# Substitutions in an antibody Fv directed at an ACT domain

An arginine, the first of three in a row, stands out from a β-strand of the target, an ACT domain-containing protein from Pseudonocardiaceae (the sequence may cover just one domain). Nearby lie a histidine, an aspartate and several leucines. The binder is an antibody Fv. All structures and outcomes here are computed, and none has been measured.

Target sequence: MSITAFQVPAPRSSMLVRRRIATYFVGGVEQIPGLLEALGCLVHDLSVDVRDGVRESTMTCAVLIDAAEVEPLLNRLRDLTSVVSAELV

Starting Fv: VH: EVQLEQSGAELMKPGASVKISCKATGYISEFNYIEWIKQRPGHSLEWIGEIYPDYDKTYYNEKVKGKVTFTADASSNTAYMQLSSLTSEDSAVYYCARMDTFNSYWGQGTTLTVSS VL: DIELTQSPATLSVTPGDSVSLSCRASQSIRGDLHWYQQKSHESPRLLIKYTSESVSGIPSRFSGSGSGTDFTLSINSVETEDFGVYFCQQDNSLPFTFGGGTKLDIK

Numbering is sequential along each chain. The prefixes H: and L: mark the heavy and light chains, and unprefixed residues belong to the target. Each variant is compared with the parent, the best design up to that point.

1. H:Asp100Asn with L:Asp32Glu leaves predicted binding essentially unchanged. In CDR-L1, the longer glutamate preserves the salt bridge to Arg19. In CDR-H3, the aspartate only grazes Asp45, and asparagine finds no lasting partner. Neighboring H:Thr101 gives up its hydrogen bonds to Asp45, while the H:Phe102 backbone gains one. These conservative substitutions seem to trade similar interactions, and the starting design remains the parent.

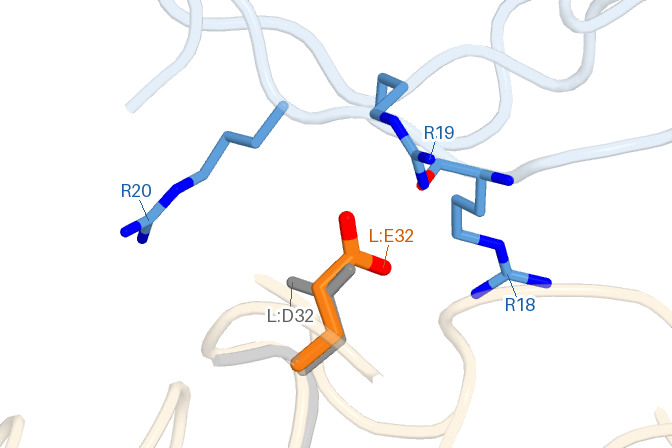
L:Asp32Glu near Arg18, Arg19 and Arg20, with the old side chain in gray, the new in orange and target residues in blue. These views use one predicted model apiece and draw its polar contacts as dashes; some don't hold up in repeat predictions, and the text doesn't count them.

2. L:Glu53Ala is predicted to destabilize the complex severely. This CDR-L2 glutamate forms a salt bridge with Arg20, and the alanine variant has no reliable modelled placement. Because L:Lys49 also lies near Arg20, the acid probably offsets repulsion between those positive charges. The parent is kept.

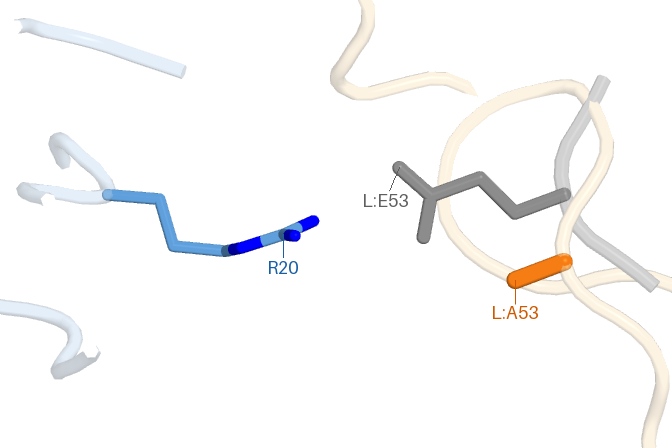
L:Glu53Ala beside Arg20.

3. H:Asp100Leu underperforms badly in silico and is dropped. The aspartate hardly reaches Asp45, yet with leucine the Fv cannot be placed with any certainty. So marginal a contact does not explain the loss; a small polar residue may help shape CDR-H3.

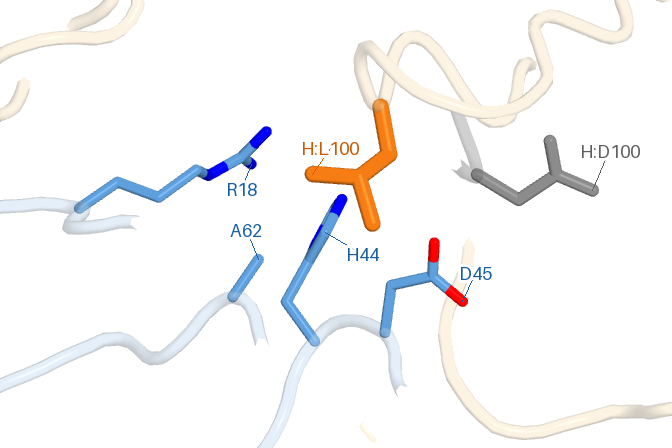
H:Asp100Leu, superposed on the earlier complex, with Arg18, His44, Asp45 and Ala62.

4. H:Asp100Lys is predicted to weaken binding greatly. A positive charge near Asp45 looks attractive on paper, but no dependable binding geometry emerges. Together with the leucine and asparagine variants, this suggests that size and polarity matter more here than charge complementarity. The parent stands.

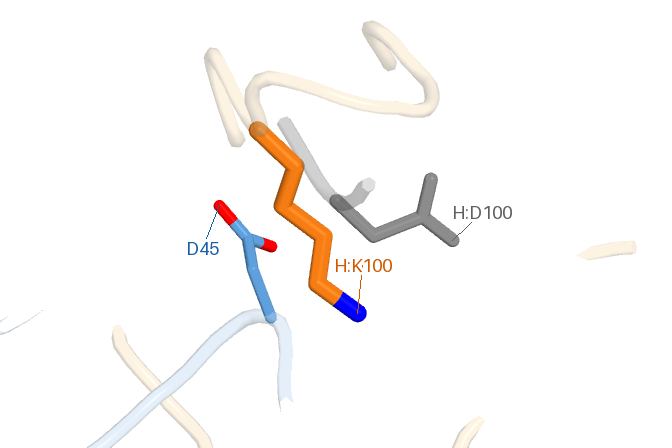
H:Asp100Lys near Asp45.

5. H:Tyr55Lys is predicted to stabilize the complex. The CDR-H2 tyrosine rests against Leu42 and hydrogen-bonds to the Val43 backbone; lysine, with its long aliphatic stem, keeps only the Leu42 contact. Elsewhere, H:Thr101 settles against Arg20 and Asp45, and Leu64 exchanges H:Tyr52 for L:Leu94 as a partner. The benefit may therefore come from a reseating of the Fv. This variant becomes the parent.

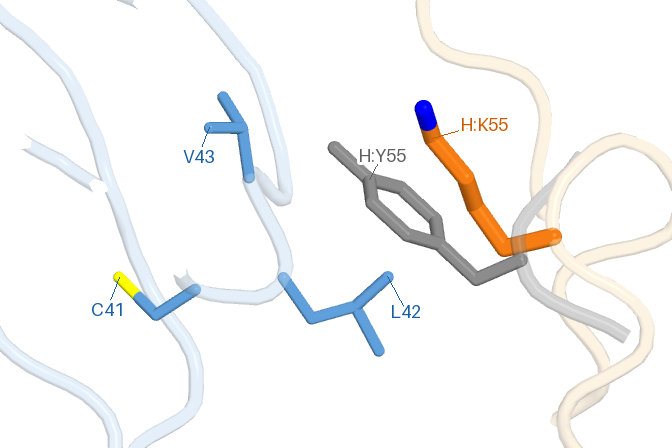
H:Tyr55Lys with Cys41, Leu42 and Val43.

6. H:Glu35Val with L:Tyr50Val falls far below the parent in silico and is discarded. In CDR-H1, a glutamate that brushes Arg18 and His44 gives way to a valine with no steady contact. In CDR-L2, valine still touches Arg20, though it offers less surface than an aromatic ring. The H:Met99 backbone also loses its hydrogen bond to His44. Either substitution could be responsible.

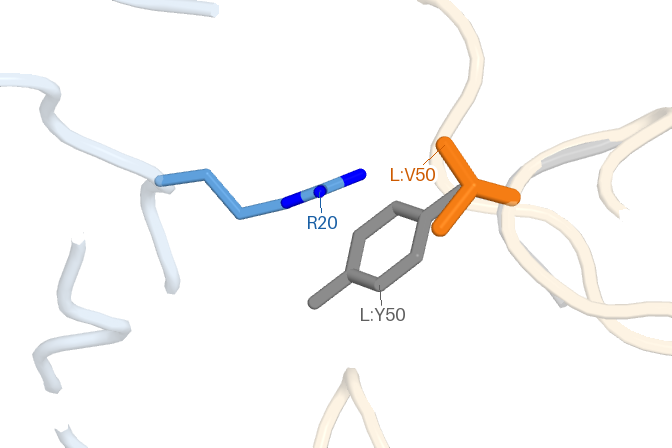
L:Tyr50Val beside Arg20, with the old binder superposed on the new complex.

7. H:Tyr59Arg with L:Asp91Leu is predicted to destabilize the complex markedly. In the parent, the CDR-H2 tyrosine covers Leu16, Leu42 and Leu64, and the CDR-L3 aspartate forms a salt bridge with Arg18. The variant binds differently in the model, with its new arginine near Val26, Thr81 and Arg55 and its leucine against Arg55. Putting charge on a hydrophobic patch while removing an arginine's counterion plausibly undoes the original fit. Neither substitution is retained.

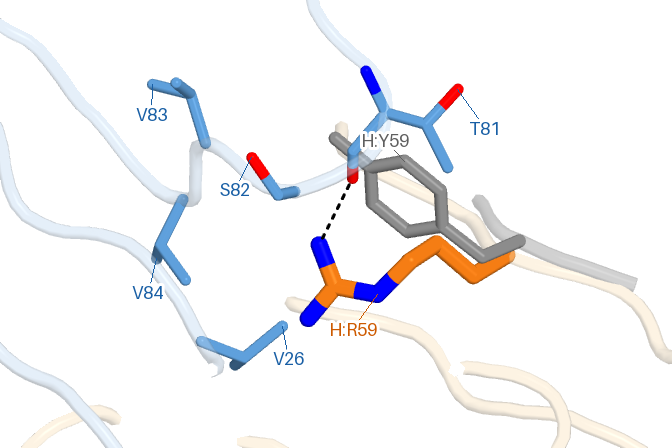
H:Tyr59Arg with Val26, Thr81, Ser82, Val83 and Val84, the old binder superposed on the new complex.

8. With H:Asp100Tyr, predicted binding weakens sharply. The aspartate in this parent lies against Asp45 despite their like charges, whereas tyrosine leans on Arg18. His44 loses its hydrogen bonds to H:Tyr33 and the H:Met99 backbone, and H:Tyr59 leaves Leu42. The bulky ring apparently disturbs the center of the interface, so aspartate stays.

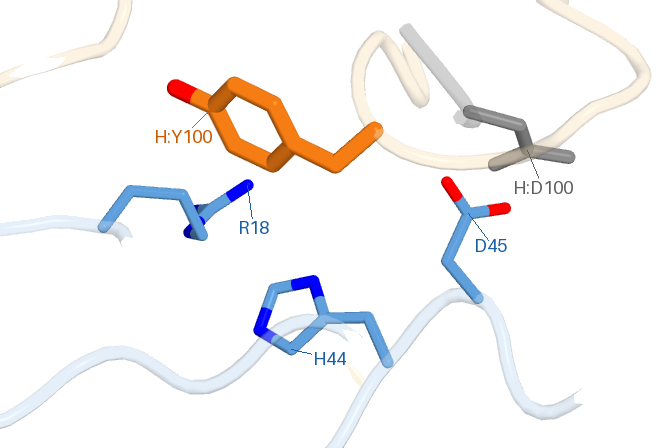
H:Asp100Tyr among Arg18, His44 and Asp45.

9. H:Glu50Ser with L:Tyr50Glu underperforms by a wide margin in silico. The CDR-H2 glutamate only skims His44 and Leu64 in this parent, although it pairs with Arg18 in the starting model. The light-chain tyrosine lies against Arg20. An acid might seem suited to that arginine, but the variant yields no trustworthy complex from which to assign the cause. The parent is unchanged.

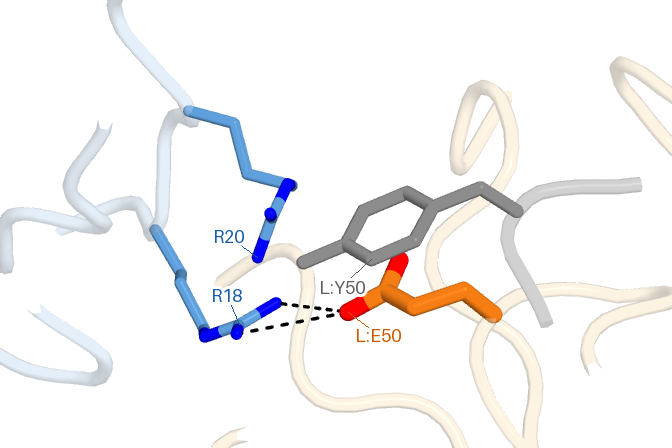
L:Tyr50Glu near Arg18 and Arg20.

10. L:Asn92Gln is predicted to weaken binding drastically and is set aside. This CDR-L3 asparagine uses its backbone to hydrogen-bond with Arg19 and the main chain of Arg18. Glutamine has the same backbone and just one more methylene group, yet the variant's position on the target becomes uncertain. Asparagine may support the loop conformation that those bonds require.

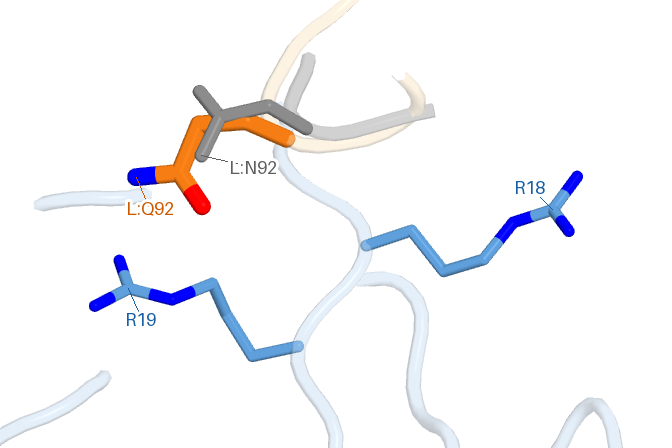
L:Asn92Gln with Arg18 and Arg19.

11. L:Arg30Gly underperforms in silico. The CDR-L1 arginine brings a like charge close to Arg19, but it also lies along Arg19 and Leu88, and glycine makes no persistent contact. Lost packing, or added loop flexibility, seems to outweigh any relief of repulsion. Arginine is retained.

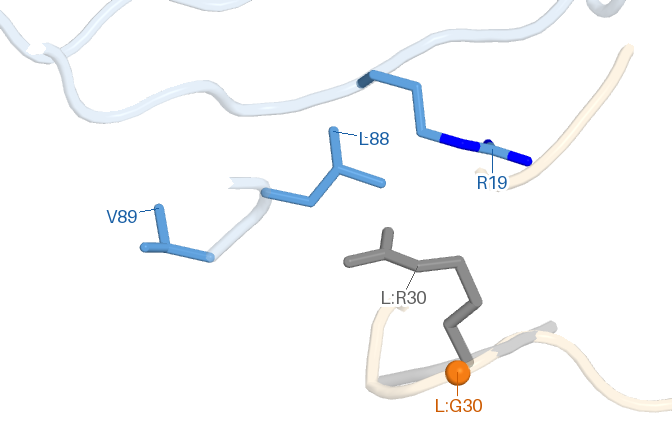
L:Arg30Gly near Arg19, Leu88 and Val89.

12. H:Tyr52Leu with L:Asn92Lys is predicted to destabilize the complex heavily. In this parent, the CDR-H2 tyrosine touches Leu42 and His44 and hydrogen-bonds to the histidine, which a leucine side chain cannot do. Lysine, meanwhile, puts positive charge where asparagine bonds to Arg18 and Arg19. No reliable arrangement is found to distinguish these liabilities, and the parent is kept.

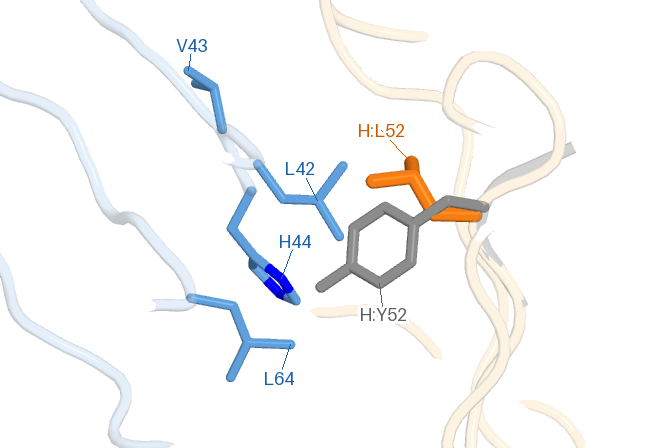
H:Tyr52Leu, overlaid on the earlier complex, with Leu42, Val43, His44 and Leu64.

13. H:Phe31Leu with H:Tyr52Glu greatly underperforms in silico. The CDR-H1 phenylalanine contacts Val43 and Leu46, while the smaller leucine holds neither. Glutamate keeps the Leu42 contact but loses His44, which also gives up its hydrogen bonds to H:Tyr33 and H:Met99. Removing both rings appears to loosen the heavy chain's hold on this stretch, and both substitutions are dropped.

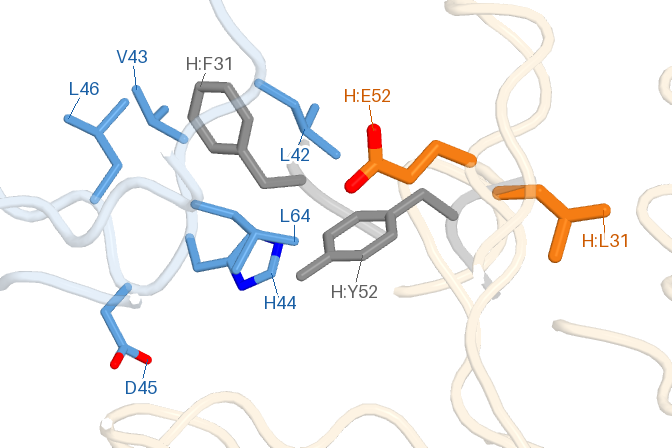
H:Tyr52Glu and H:Phe31Leu along Leu42, Val43, His44, Asp45, Leu46 and Leu64.

14. For H:Tyr52His with L:Leu94Glu, predicted binding is much weaker. Histidine is aromatic but lacks the reach of the tyrosine that bonds to His44. The CDR-L3 leucine pairs with Leu16 through their backbones and nestles against Leu16 and Leu64, where a carboxylate would probably be costly to bury. The variant cannot be positioned reliably, so both explanations are tentative. The parent stands.

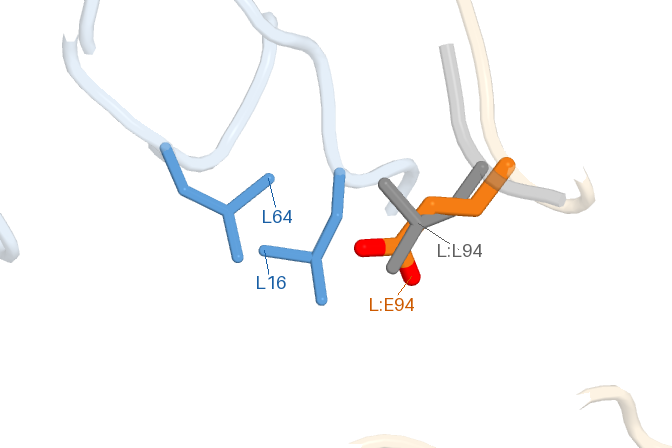
L:Leu94Glu, overlaid on the earlier complex, beside Leu16 and Leu64.

15. H:Phe31Tyr with L:Leu94Gln is predicted to strengthen binding. Tyrosine keeps the ring against Val43 and Leu46 and extends the contact to Asp45. Glutamine, polar but uncharged, preserves both the backbone hydrogen bond to Leu16 and the packing against Leu16 and Leu64. Adjacent L:Ser93 loses touch with Val17. The broader aromatic contact may help, but neither substitution is tested alone. Both pass into the new parent.

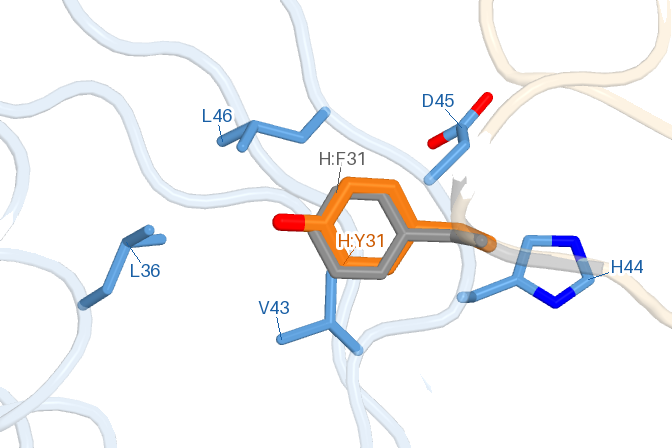
H:Phe31Tyr with Leu36, Val43, His44, Asp45 and Leu46.

16. H:Tyr31Arg with L:Asp91Asn is predicted to destabilize the complex substantially. Of the tyrosine's partners, arginine retains only Val43. Asparagine still touches Arg18 but cannot form the salt bridge. H:Tyr33 switches its hydrogen bond from His44 to Arg18, and His44 also loses its bonds to H:Tyr52 and H:Met99. Both the ring and the charge may help keep this network aligned. The variant is discarded.

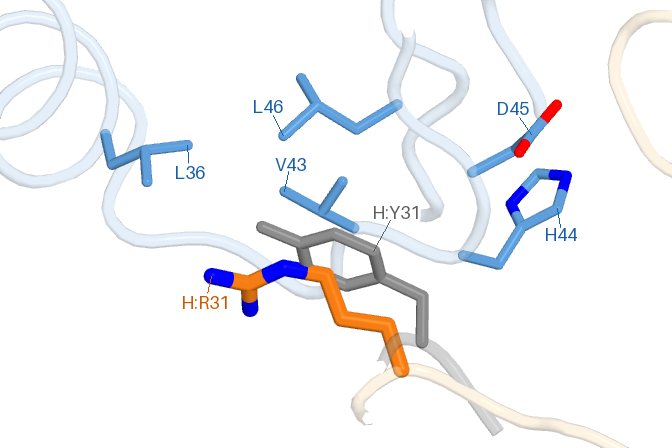
H:Tyr31Arg with Leu36, Val43, His44, Asp45 and Leu46.

17. H:Glu35Tyr with L:Gln94Tyr performs far worse in silico. In the current parent, the glutamate forms a salt bridge with Arg18, and the glutamine fits against Leu16 and Leu64. The variant gives no credible complex; lost charge pairing and crowding by the rings are both possible causes. The parent is retained.

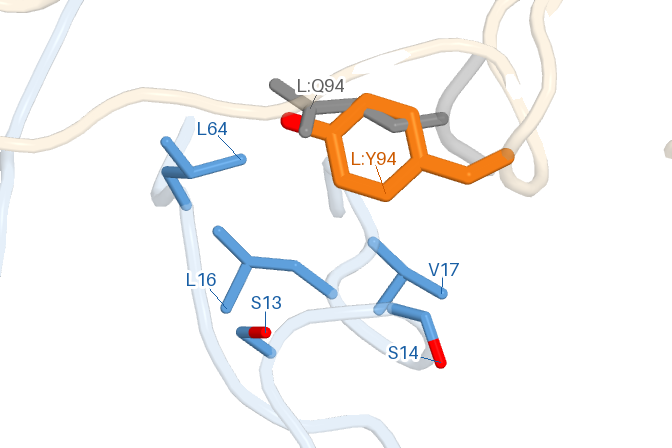
L:Gln94Tyr near Ser13, Ser14, Leu16, Val17 and Leu64.

18. H:Asp100His with L:Asn92Met is predicted to weaken binding severely and is not kept. Histidine replaces the acid near Asp45, and methionine replaces the residue whose backbone bonds to Arg18 and Arg19. The binding geometry is left unresolved, consistent with earlier variants that place larger side chains at either position.

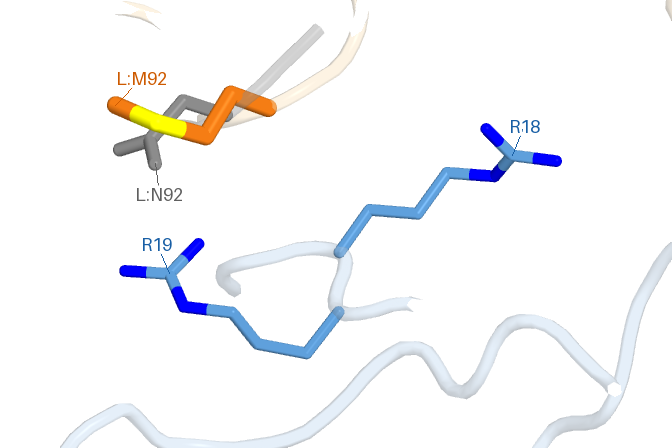
L:Asn92Met beside Arg18 and Arg19.

The best design overall is variant 15, which carries H:Phe31Tyr, H:Tyr55Lys and L:Leu94Gln. It far outperforms the starting Fv in silico, and its interface is modelled with confidence.

Final Fv: VH: EVQLEQSGAELMKPGASVKISCKATGYISEYNYIEWIKQRPGHSLEWIGEIYPDKDKTYYNEKVKGKVTFTADASSNTAYMQLSSLTSEDSAVYYCARMDTFNSYWGQGTTLTVSS VL: DIELTQSPATLSVTPGDSVSLSCRASQSIRGDLHWYQQKSHESPRLLIKYTSESVSGIPSRFSGSGSGTDFTLSINSVETEDFGVYFCQQDNSQPFTFGGGTKLDIK

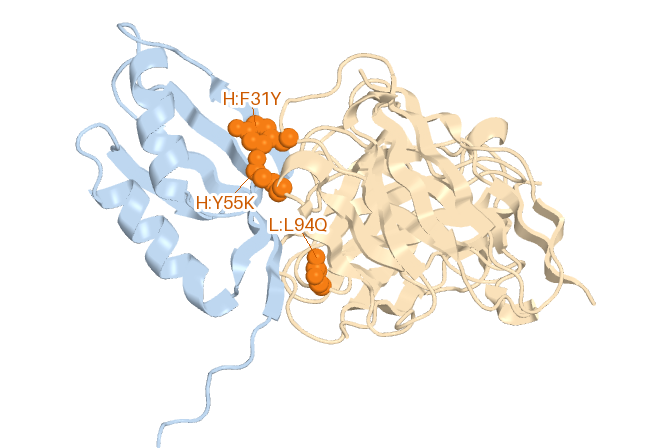
The final complex, with the target in pale blue, the binder in pale orange and side chains that differ from the start as orange spheres.

The predictions favor a binder that meets the target's arginines with acids: H:Glu35, H:Glu50 and L:Asp91 at Arg18, aspartate or glutamate at L:32 for Arg19, and L:Glu53 at Arg20, alongside the ring of L:Tyr50. They favor aromatic residues over the hydrophobic surface, with H:Tyr31 on Val43 and Leu46 and H:Tyr59 on Leu16, Leu42 and Leu64. His44 is best served by hydrogen bonds from H:Tyr33, H:Tyr52 and the H:Met99 backbone, and Asp45 by H:Thr101. CDR-L3 bonds to the target strand through the backbones of L:Asn92 and L:94, where leucine or glutamine fits. At H:55, lysine is preferred to tyrosine.

Many of these preferences rest on paired substitutions. The clearest things to avoid, shown by single substitutions, are removing the acid at L:53, lengthening L:Asn92 and putting anything bulkier than aspartate or asparagine at H:100. Like charges alone are a poor reason to substitute, since the predictions favor keeping both H:Asp100 near Asp45 and L:Arg30 near Arg19.